Designing a minibinder for a Bacillota Hsp20 protein

The target is an Hsp20/alpha crystallin family protein from Bacillota, one of the small heat shock proteins. Its site combines an N-terminal stretch rich in aromatic residues with nearby strands and loops, edged by charged side chains.

Target sequence: MRYYPNYFDDFFNDTKKQDANTVLRTDIYEKDGYYQICMEVCGIQKENIQIELKDGYLKITATRNINKEDTRVLRQERFTGTYSRSFYIGEGYKQEDIKARFDNGELFILLPTKPVKHEEETRYINIQ

Starting binder, 89 residues: SSEKLRKAADEQAEVYYKKFKKAANSKDPKKERDKALDEIKKELEKMFDELIEKLGPSEKELERILKLFFNFNQSAVLEALERVIKENQ

Structure prediction before any mutation:
Amino acid sequence: MRYYPNYFDDFFNDTKKQDANTVLRTDIYEKDGYYQICMEVCGIQKENIQIELKDGYLKITATRNINKEDTRVLRQERFTGTYSRSFYIGEGYKQEDIKARFDNGELFILLPTKPVKHEEETRYINIQ
Amino acid sequence: SSEKLRKAADEQAEVYYKKFKKAANSKDPKKERDKALDEIKKELEKMFDELIEKLGPSEKELERILKLFFNFNQSAVLEALERVIKENQ
Repeated sequence: MRYYPNYFDDFFNDTKKQDANTVLRTDIYEKDGYYQICMEVCGIQKENIQIELKDGYLKITATRNINKEDTRVLRQERFTGTYSRSFYIGEGYKQEDIKARFDNGELFILLPTKPVKHEEETRYINIQ
Repeated sequence: SSEKLRKAADEQAEVYYKKFKKAANSKDPKKERDKALDEIKKELEKMFDELIEKLGPSEKELERILKLFFNFNQSAVLEALERVIKENQ
């Protein structure tokens, strides 16, 4: 019996739908209590990259569109369309725990190996 | 340990490579590749369930071990696919 949702579903579905080209190739490193995800995003503009955190998954979606209006395509070997990669990072992360930067065709995502514990604040009930 | 999980995934990468290479040499490479992916998914889900049962609910490093399992095995699938693609260039 599985204790978690089907964490492989997105990965295998995405892999089937994507062409045989090799887009969003990724290395993951661990050092000094942090994961660093290094993803190739050459030819994709920063505004066309989305990083989503949901249910312990980090999903990176990247889109490359070519405006074909008034243009005849004679050869197209670069990917076009929307591609994604998903990584299970575990529950408990918040948006502020995850830092991302885009540099020279690479996307770098840095997150702690364990979610940062937020200091529990004392909550007082107002008496009115 | 994380090293044992990585080594196991690396060994699986060779199994995946052979499956994808066979698919690439078939009459319908896309269909056979997708079939291989389905087979691999089922095997990984089985391995995942076995890992969870073996570790039990009291394992303090459960989330870390699960993260390593998913990421190492996903990497093994992608590396195997890339290897076949490079060989066909």

The binder's second helix lies along target Phe8, Asp9, Phe12 and Lys16, while its third reaches from target Tyr7 and Phe11 to the strand carrying Arg85 and Tyr88. Every structure and binding outcome here comes from computation, not measurement. Each variant is compared with the parent, the best design up to that point. Mutations are always in the binder, and the residues they contact belong to the target.

1. Q: Say we put alanine in place of Asp49, lysine in place of Leu66 and methionine in place of Leu78. Asp49 grazes target Arg2, Leu66 has no steady partner, and Leu78 rests on Phe11 and Arg85. Is the prediction gain, loss or no real change? A: Loss, and the parent stays. No reliable pose emerges, so contacts cannot tell us which mutation is responsible.

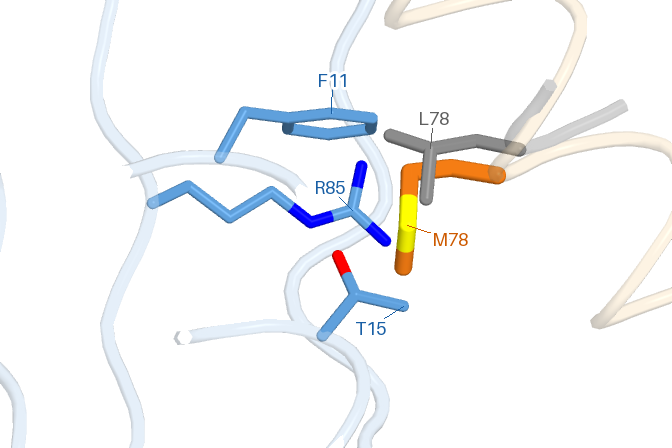
Methionine in place of Leu78 near target Phe11, Thr15 and Arg85, with the old side chain gray, the new one orange and target residues blue. Throughout, dashed lines are the polar contacts of just the one model drawn; some don't hold up in repeat predictions, and the text doesn't count them.

2. Q: Lys60, in the third helix, makes no lasting contact. With aspartate in place of Lys60, would the binder be expected to hold on more firmly? A: No, about as firmly as before, and the parent stays. Asp60 only brushes target Lys114, perhaps too lightly for their opposite charges to matter.

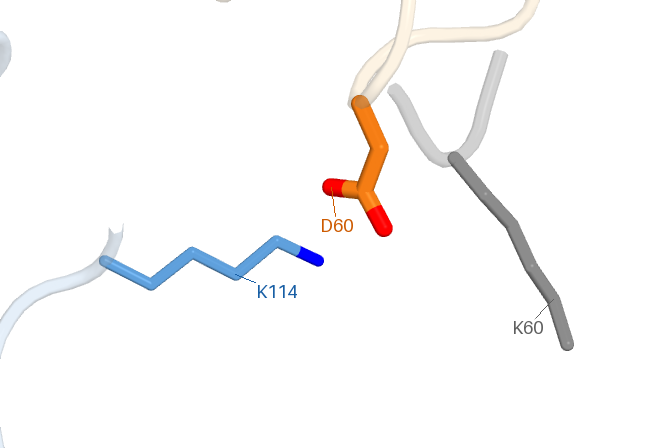
Aspartate in place of Lys60 near target Lys114.

3. Q: Asp34 leans on target Lys16. Lys67 lies against Tyr88 and Ile89 and hydrogen-bonds to Tyr93 and the backbones of Ile89 and Thr113. With asparagine in place of Asp34 and phenylalanine in place of Lys67, does predicted binding go down? A: No, it goes up, and both mutations are carried forward. Asn34 still meets Lys16, while Phe67 settles among target Ile28, Tyr35, Phe87 and Ile89. This hydrophobic patch plausibly suits a ring better than a charged side chain, although the variant does not separate the two mutations.

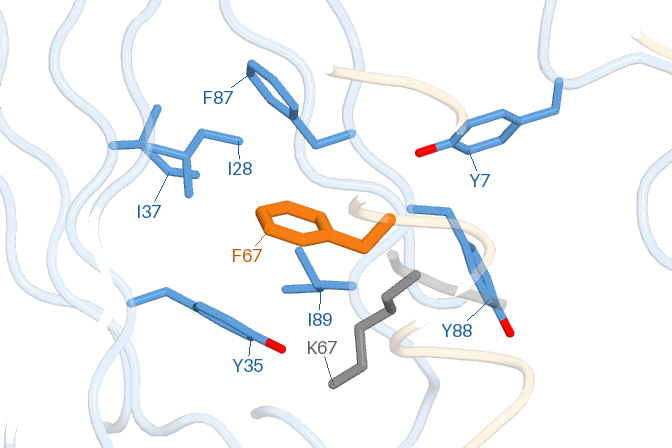
Phenylalanine in place of Lys67 near target Ile28, Tyr35, Phe87 and Ile89.

4. Q: Asn34 touches target Lys16, and Phe70, in the third helix, sits against Tyr7 and Phe8. Is modelled binding preserved, improved or reduced with tyrosine in place of Asn34 and arginine in place of Phe70? A: Reduced, so neither is kept. There is no dependable pose to inspect. A charge among the target's aromatic rings may be costly, but Tyr34 could also contribute.

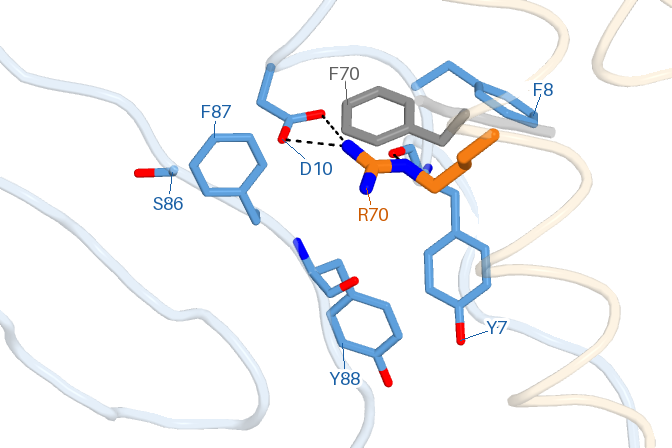
Arginine in place of Phe70 near target Tyr7, Phe8 and Asp10.

5. Q: Starting from those same contacts, how do aspartate in place of Asn34 and tyrosine in place of Phe70 affect predicted recognition of the target? A: Recognition looks essentially the same, and the parent stays. Asp34 touches target Lys16, and Tyr70 meets Tyr7 and Phe8. Keeping an aromatic ring probably preserves the packing.

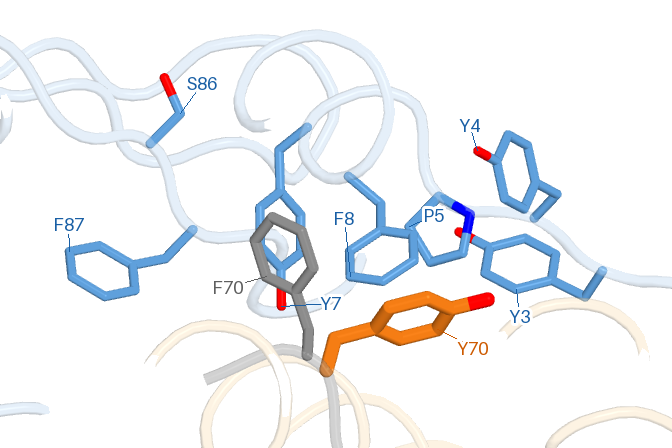
Tyrosine in place of Phe70 near target Tyr7, Phe8 and Phe87.

6. Q: Say we put threonine in place of Phe67, whose ring contacts target Ile28, Tyr35, Phe87 and Ile89. Gain, loss or no real change in computed binding? A: Loss, so Phe67 stays. The variant cannot be placed with confidence, but small, polar threonine seems unlikely to cover that hydrophobic patch.

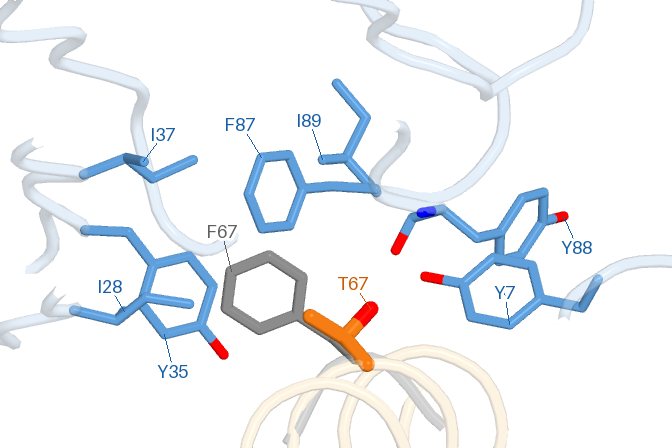
Threonine in place of Phe67, laid onto the parent's pose, near target Ile28, Tyr35, Phe87 and Ile89.

7. Q: Glu63, in the third helix, rests on Gly90 in a target loop. With histidine in place of Glu63, would the modelled binder hold on more firmly? A: Yes, and this becomes the parent. His63 contacts target Gly90, Glu91 and Pro115, and binder Phe70 now reaches target Tyr88. The histidine ring may cover the loop better while removing a negative charge near Glu91.

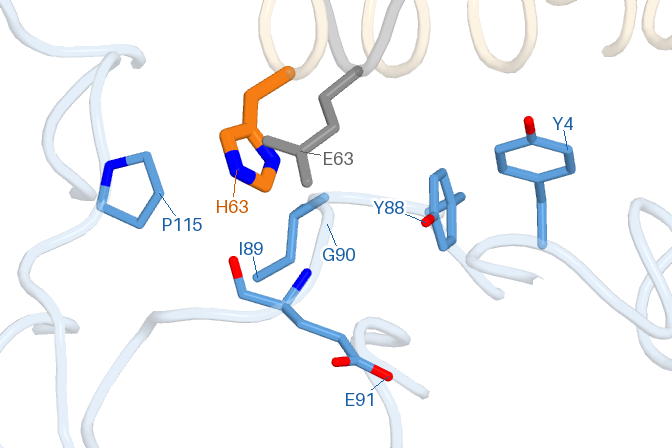
Histidine in place of Glu63 near target Gly90, Glu91 and Pro115.

8. Q: Lys60 has no steady partner, Gln74 touches target Phe11 and hydrogen-bonds to the Ser86 backbone, and Ile85 rests on Ala20. With aspartate in place of Lys60 and alanine in place of both Gln74 and Ile85, does predicted binding fall? A: No, it rises, and all three are carried forward. Asp60 forms a salt bridge with target Lys114, Ala74 still meets Phe11, and Ala85 only skims Ala20. The new charge pair or a compact side chain beside Phe11 may help. Asp60 alone made little difference earlier, and no single mutation can take the credit.

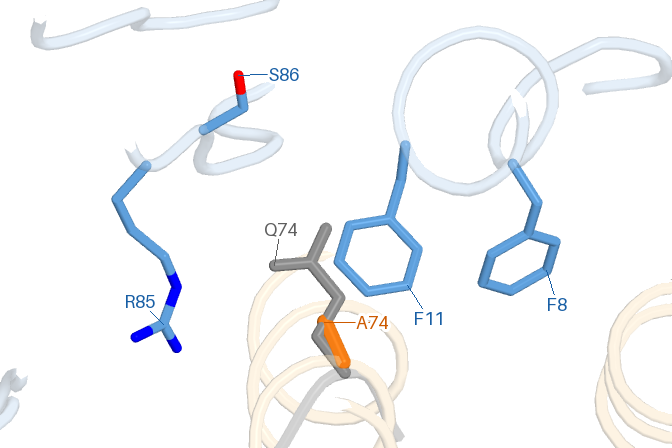
Alanine in place of Gln74 near target Phe8, Phe11, Arg85 and Ser86.

9. Q: Phe70 now sits among target Phe8, Phe11, Phe87 and Tyr88. Is computed binding preserved, improved or reduced with leucine in place of Phe70? A: Preserved, and the parent stays. Leu70 contacts target Tyr7, Phe8 and Tyr88, suggesting that a bulky aliphatic side chain can stand in for the ring here.

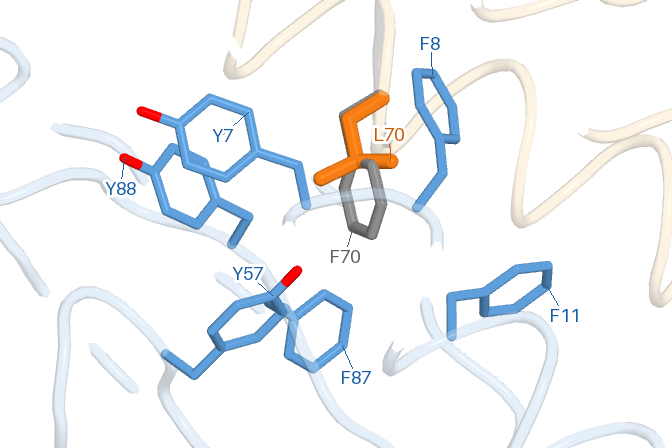
Leucine in place of Phe70 near target Tyr7, Phe8, Phe11 and Tyr88.

10. Q: Asn34, in the second helix, lies against target Lys16. What does glutamate in place of Asn34 do to predicted recognition? A: It looks much the same, and Asn34 stays. Glu34 touches Lys16 without forming a salt bridge. As with aspartate earlier, a negative charge here appears to add little.

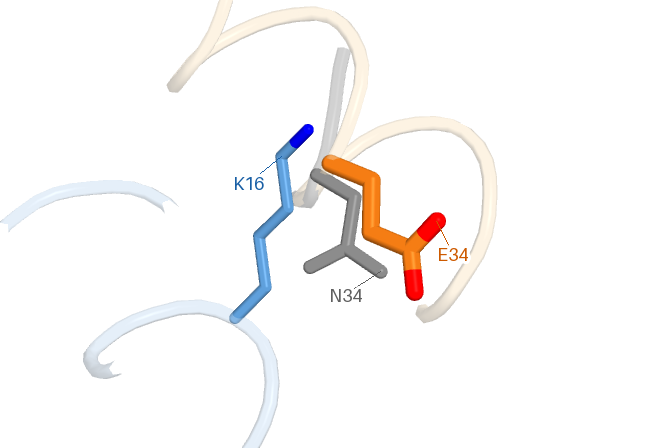
Glutamate in place of Asn34 near target Lys16.

11. Q: Say we put methionine in place of both Leu66 and Phe70, and glutamine in place of Ala74. Leu66 touches target Tyr7 and Tyr88, Phe70 meets Phe8, Phe11, Phe87 and Tyr88, and Ala74 meets Phe11. Is the prediction gain, loss or no real change? A: Loss, and none is kept. Met66 retains leucine's partners, Met70 contacts Tyr7, Phe8 and Tyr88, and Gln74 touches Phe8 and Phe11. Position 70 losing its reach to Phe11 and Phe87 may matter, as may the extra bulk at 74, but their effects are not separated.

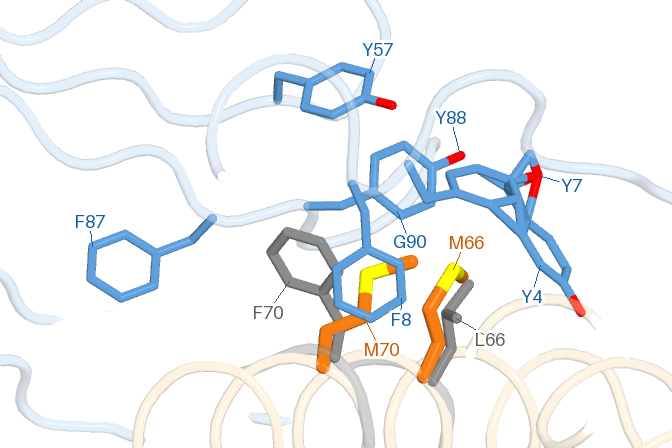
Methionine in place of Phe70 and Leu66 near target Tyr7, Phe8, Phe87 and Tyr88.

12. Q: Arg33 hydrogen-bonds to the backbones of target Thr15 and Lys16, and Glu82 forms a salt bridge with Arg25. With lysine in place of Arg33 and aspartate in place of Glu82, would we expect a firmer hold? A: No, the predicted hold is about the same, and the parent stays. Lys33 only grazes target Thr15, Lys16 and Gln18, while Asp82 keeps the salt bridge. The arginine's hydrogen bonds seem dispensable.

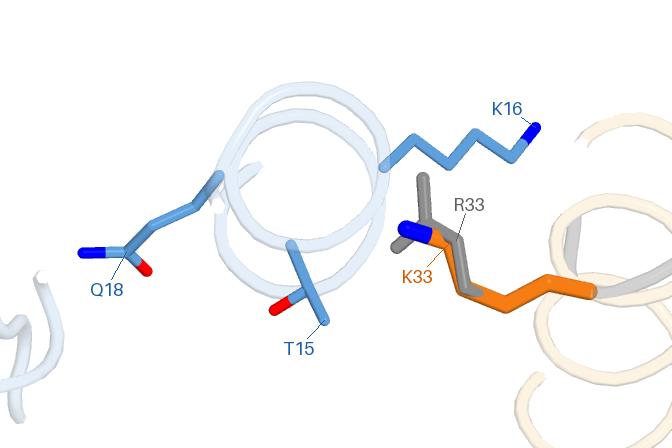
Lysine in place of Arg33 near target Thr15, Lys16 and Gln18.

13. Q: With aspartate in place of Phe70, which contacts target Phe8, Phe11, Phe87 and Tyr88, does predicted binding go down? A: Yes, steeply, and Phe70 stays. Asp70 touches only target Tyr7 and Phe8, and binder His63, Asn71 and Ser75 lose hydrogen bonds to the target. A carboxylate is probably costly to bury among rings, and the disturbance seems to spread along the third helix.

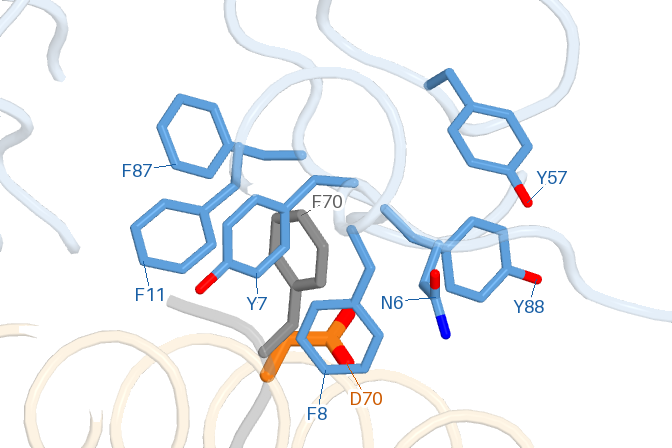
Aspartate in place of Phe70 near target Tyr7, Phe8, Phe11 and Phe87.

14. Q: Arg33 bonds to the target backbone at Thr15 and Lys16, and Leu66 lies against Tyr7 and Tyr88. Is modelled binding preserved, improved or reduced with lysine in place of Arg33 and methionine in place of Leu66? A: Improved, and both are carried forward. Lys33 again makes only glancing contacts. Met66 keeps both tyrosines, adds target Tyr4 and hydrogen-bonds through its backbone to Tyr7. Its longer, flexible side chain is the likelier cause, since Lys33 brought no gain in variant 12, though neither mutation is tested alone. If so, the accompanying mutations masked that benefit in variant 11.

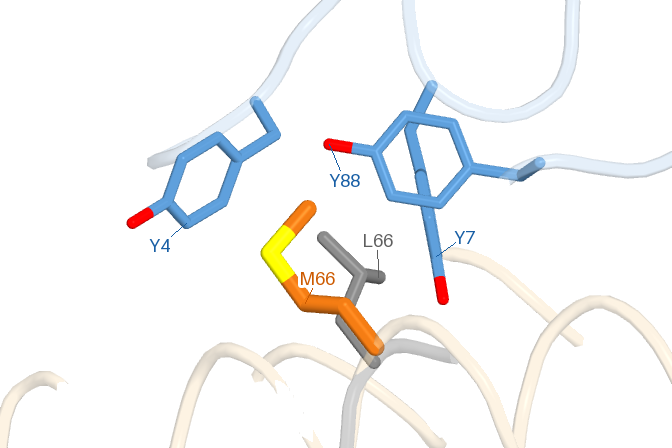
Methionine in place of Leu66 near target Tyr4, Tyr7 and Tyr88.

15. Q: Phe67 rests on target Ile28, Tyr35 and Ile89. How does glycine in place of Phe67 affect predicted recognition? A: Recognition suffers greatly, and the parent stays. Gly67 scarcely reaches target Tyr88, and binder Asp60 loses its packing against target Lys114. Removing the side chain presumably leaves the hydrophobic patch uncovered, and glycine may also loosen the helix.

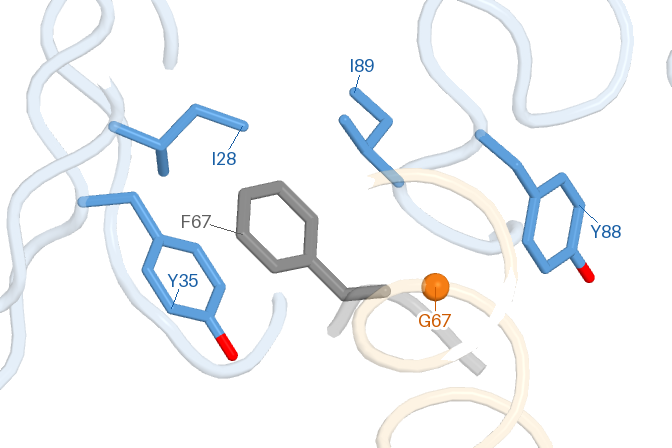
Glycine in place of Phe67 near target Ile28, Tyr35, Tyr88 and Ile89.

16. Q: Say we put tyrosine in place of Asp60 and lysine in place of Phe70. Asp60 pairs with target Lys114, and Phe70 now nestles among Tyr7, Phe8, Phe11, Tyr57, Phe87 and Tyr88. Gain, loss or no real change in computed binding? A: A large loss, and neither is kept. Tyr60 gives up the salt bridge. Lys70 forms one with target Asp10, but of the rings it retains only Tyr7 and Phe8. The new charge pair apparently cannot repay the combined losses.

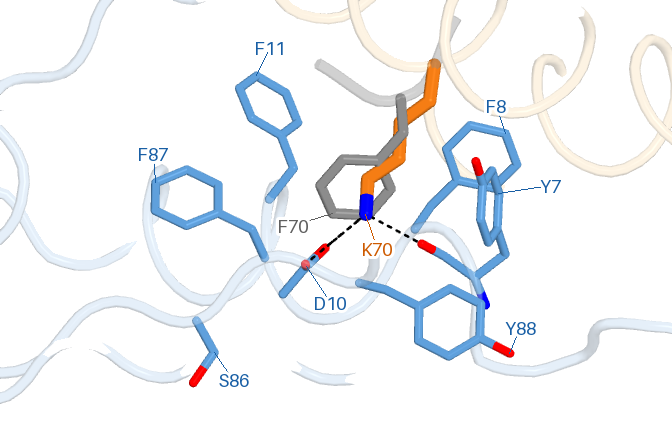
Lysine in place of Phe70 near target Tyr7, Phe8 and Asp10.

17. Q: Lys41, in the second helix, lies against target Phe12 and forms a salt bridge with Asp9, while Phe70 occupies the aromatic cluster. With phenylalanine in place of Lys41 and leucine in place of Phe70, would the predicted hold be firmer? A: No, less firm, and the parent stays. Phe41 touches target Tyr4, Phe8, Asp9 and Phe12, and Leu70 meets Tyr7, Phe8 and Tyr88. Leucine was tolerated earlier, which points to the missing salt bridge, although losing the ring may cost more in this parent.

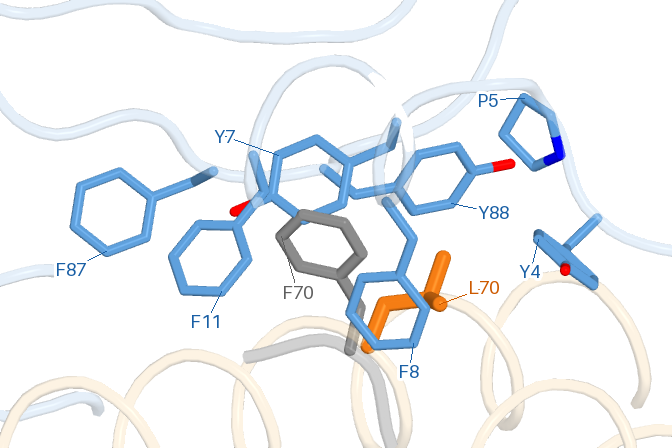
Leucine in place of Phe70 near target Tyr7, Phe8, Phe87 and Tyr88.

18. Q: With arginine in place of Lys41, the partner of target Asp9 and Phe12, does modelled binding go down? A: Yes, and Lys41 stays. Arg41 keeps the salt bridge and the Phe12 contact, so its own contacts explain little. Further along the helix, binder Glu45 and Asp49 lose touch with target Arg2, breaking a salt bridge. The larger guanidinium group may shift how this helix sits.

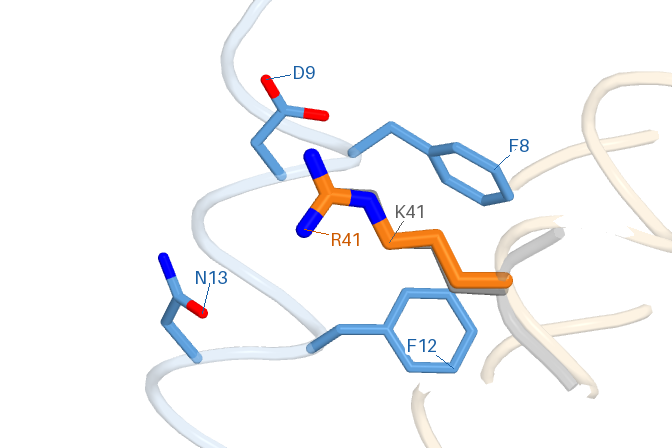
Arginine in place of Lys41 near target Phe8, Asp9, Phe12 and Asn13.

The best design overall is variant 14, which has a confidently modelled interface and is predicted to bind far better than the start. It carries Lys33, Asn34, Asp60, His63, Met66, Phe67, Ala74 and Ala85.

Final sequence: SSEKLRKAADEQAEVYYKKFKKAANSKDPKKEKNKALDEIKKELEKMFDELIEKLGPSEDELHRIMFLFFNFNASAVLEALERVAKENQ

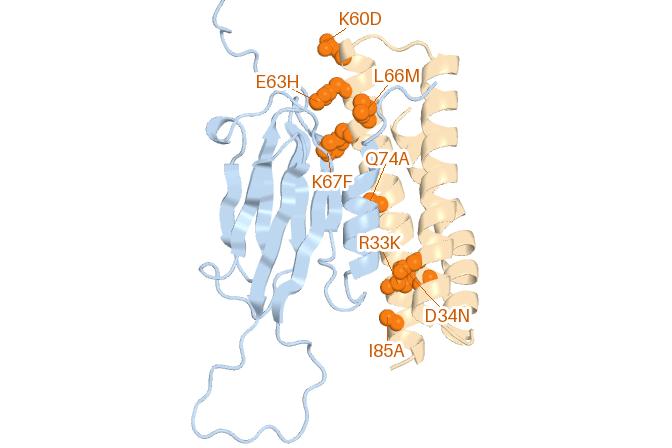
The whole final complex, with the target pale blue, the binder pale orange and side chains that differ from the start as orange spheres.

The predictions favor a binder whose third helix presents large hydrophobic side chains: Phe67 against target Ile28, Tyr35 and Ile89, and Phe70 within the aromatic cluster around target Phe8. Tyrosine and leucine are tolerated at binder position 70 in earlier parents. Beside this core, they favor His63 against the target's Gly90 loop and probably Met66 against target Tyr4, Tyr7 and Tyr88. Binder Ala74 fits beside target Phe11, though its own contribution is not isolated.

On the second helix, binder Leu37, Ile40 and Leu44 cover target Phe12, and lysine is preferred to arginine at 41, opposite target Asp9. Binder Asp38, Asp49, Asp60 and Glu82 pair with target Lys16, Arg2, Lys114 and Arg25 respectively, while binder positions 33, 34 and 82 appear to accept similar polar residues. The predictions argue against a charge of either sign at binder position 70, a small residue at 67, and giving up hydrophobic packing in the core for a salt bridge.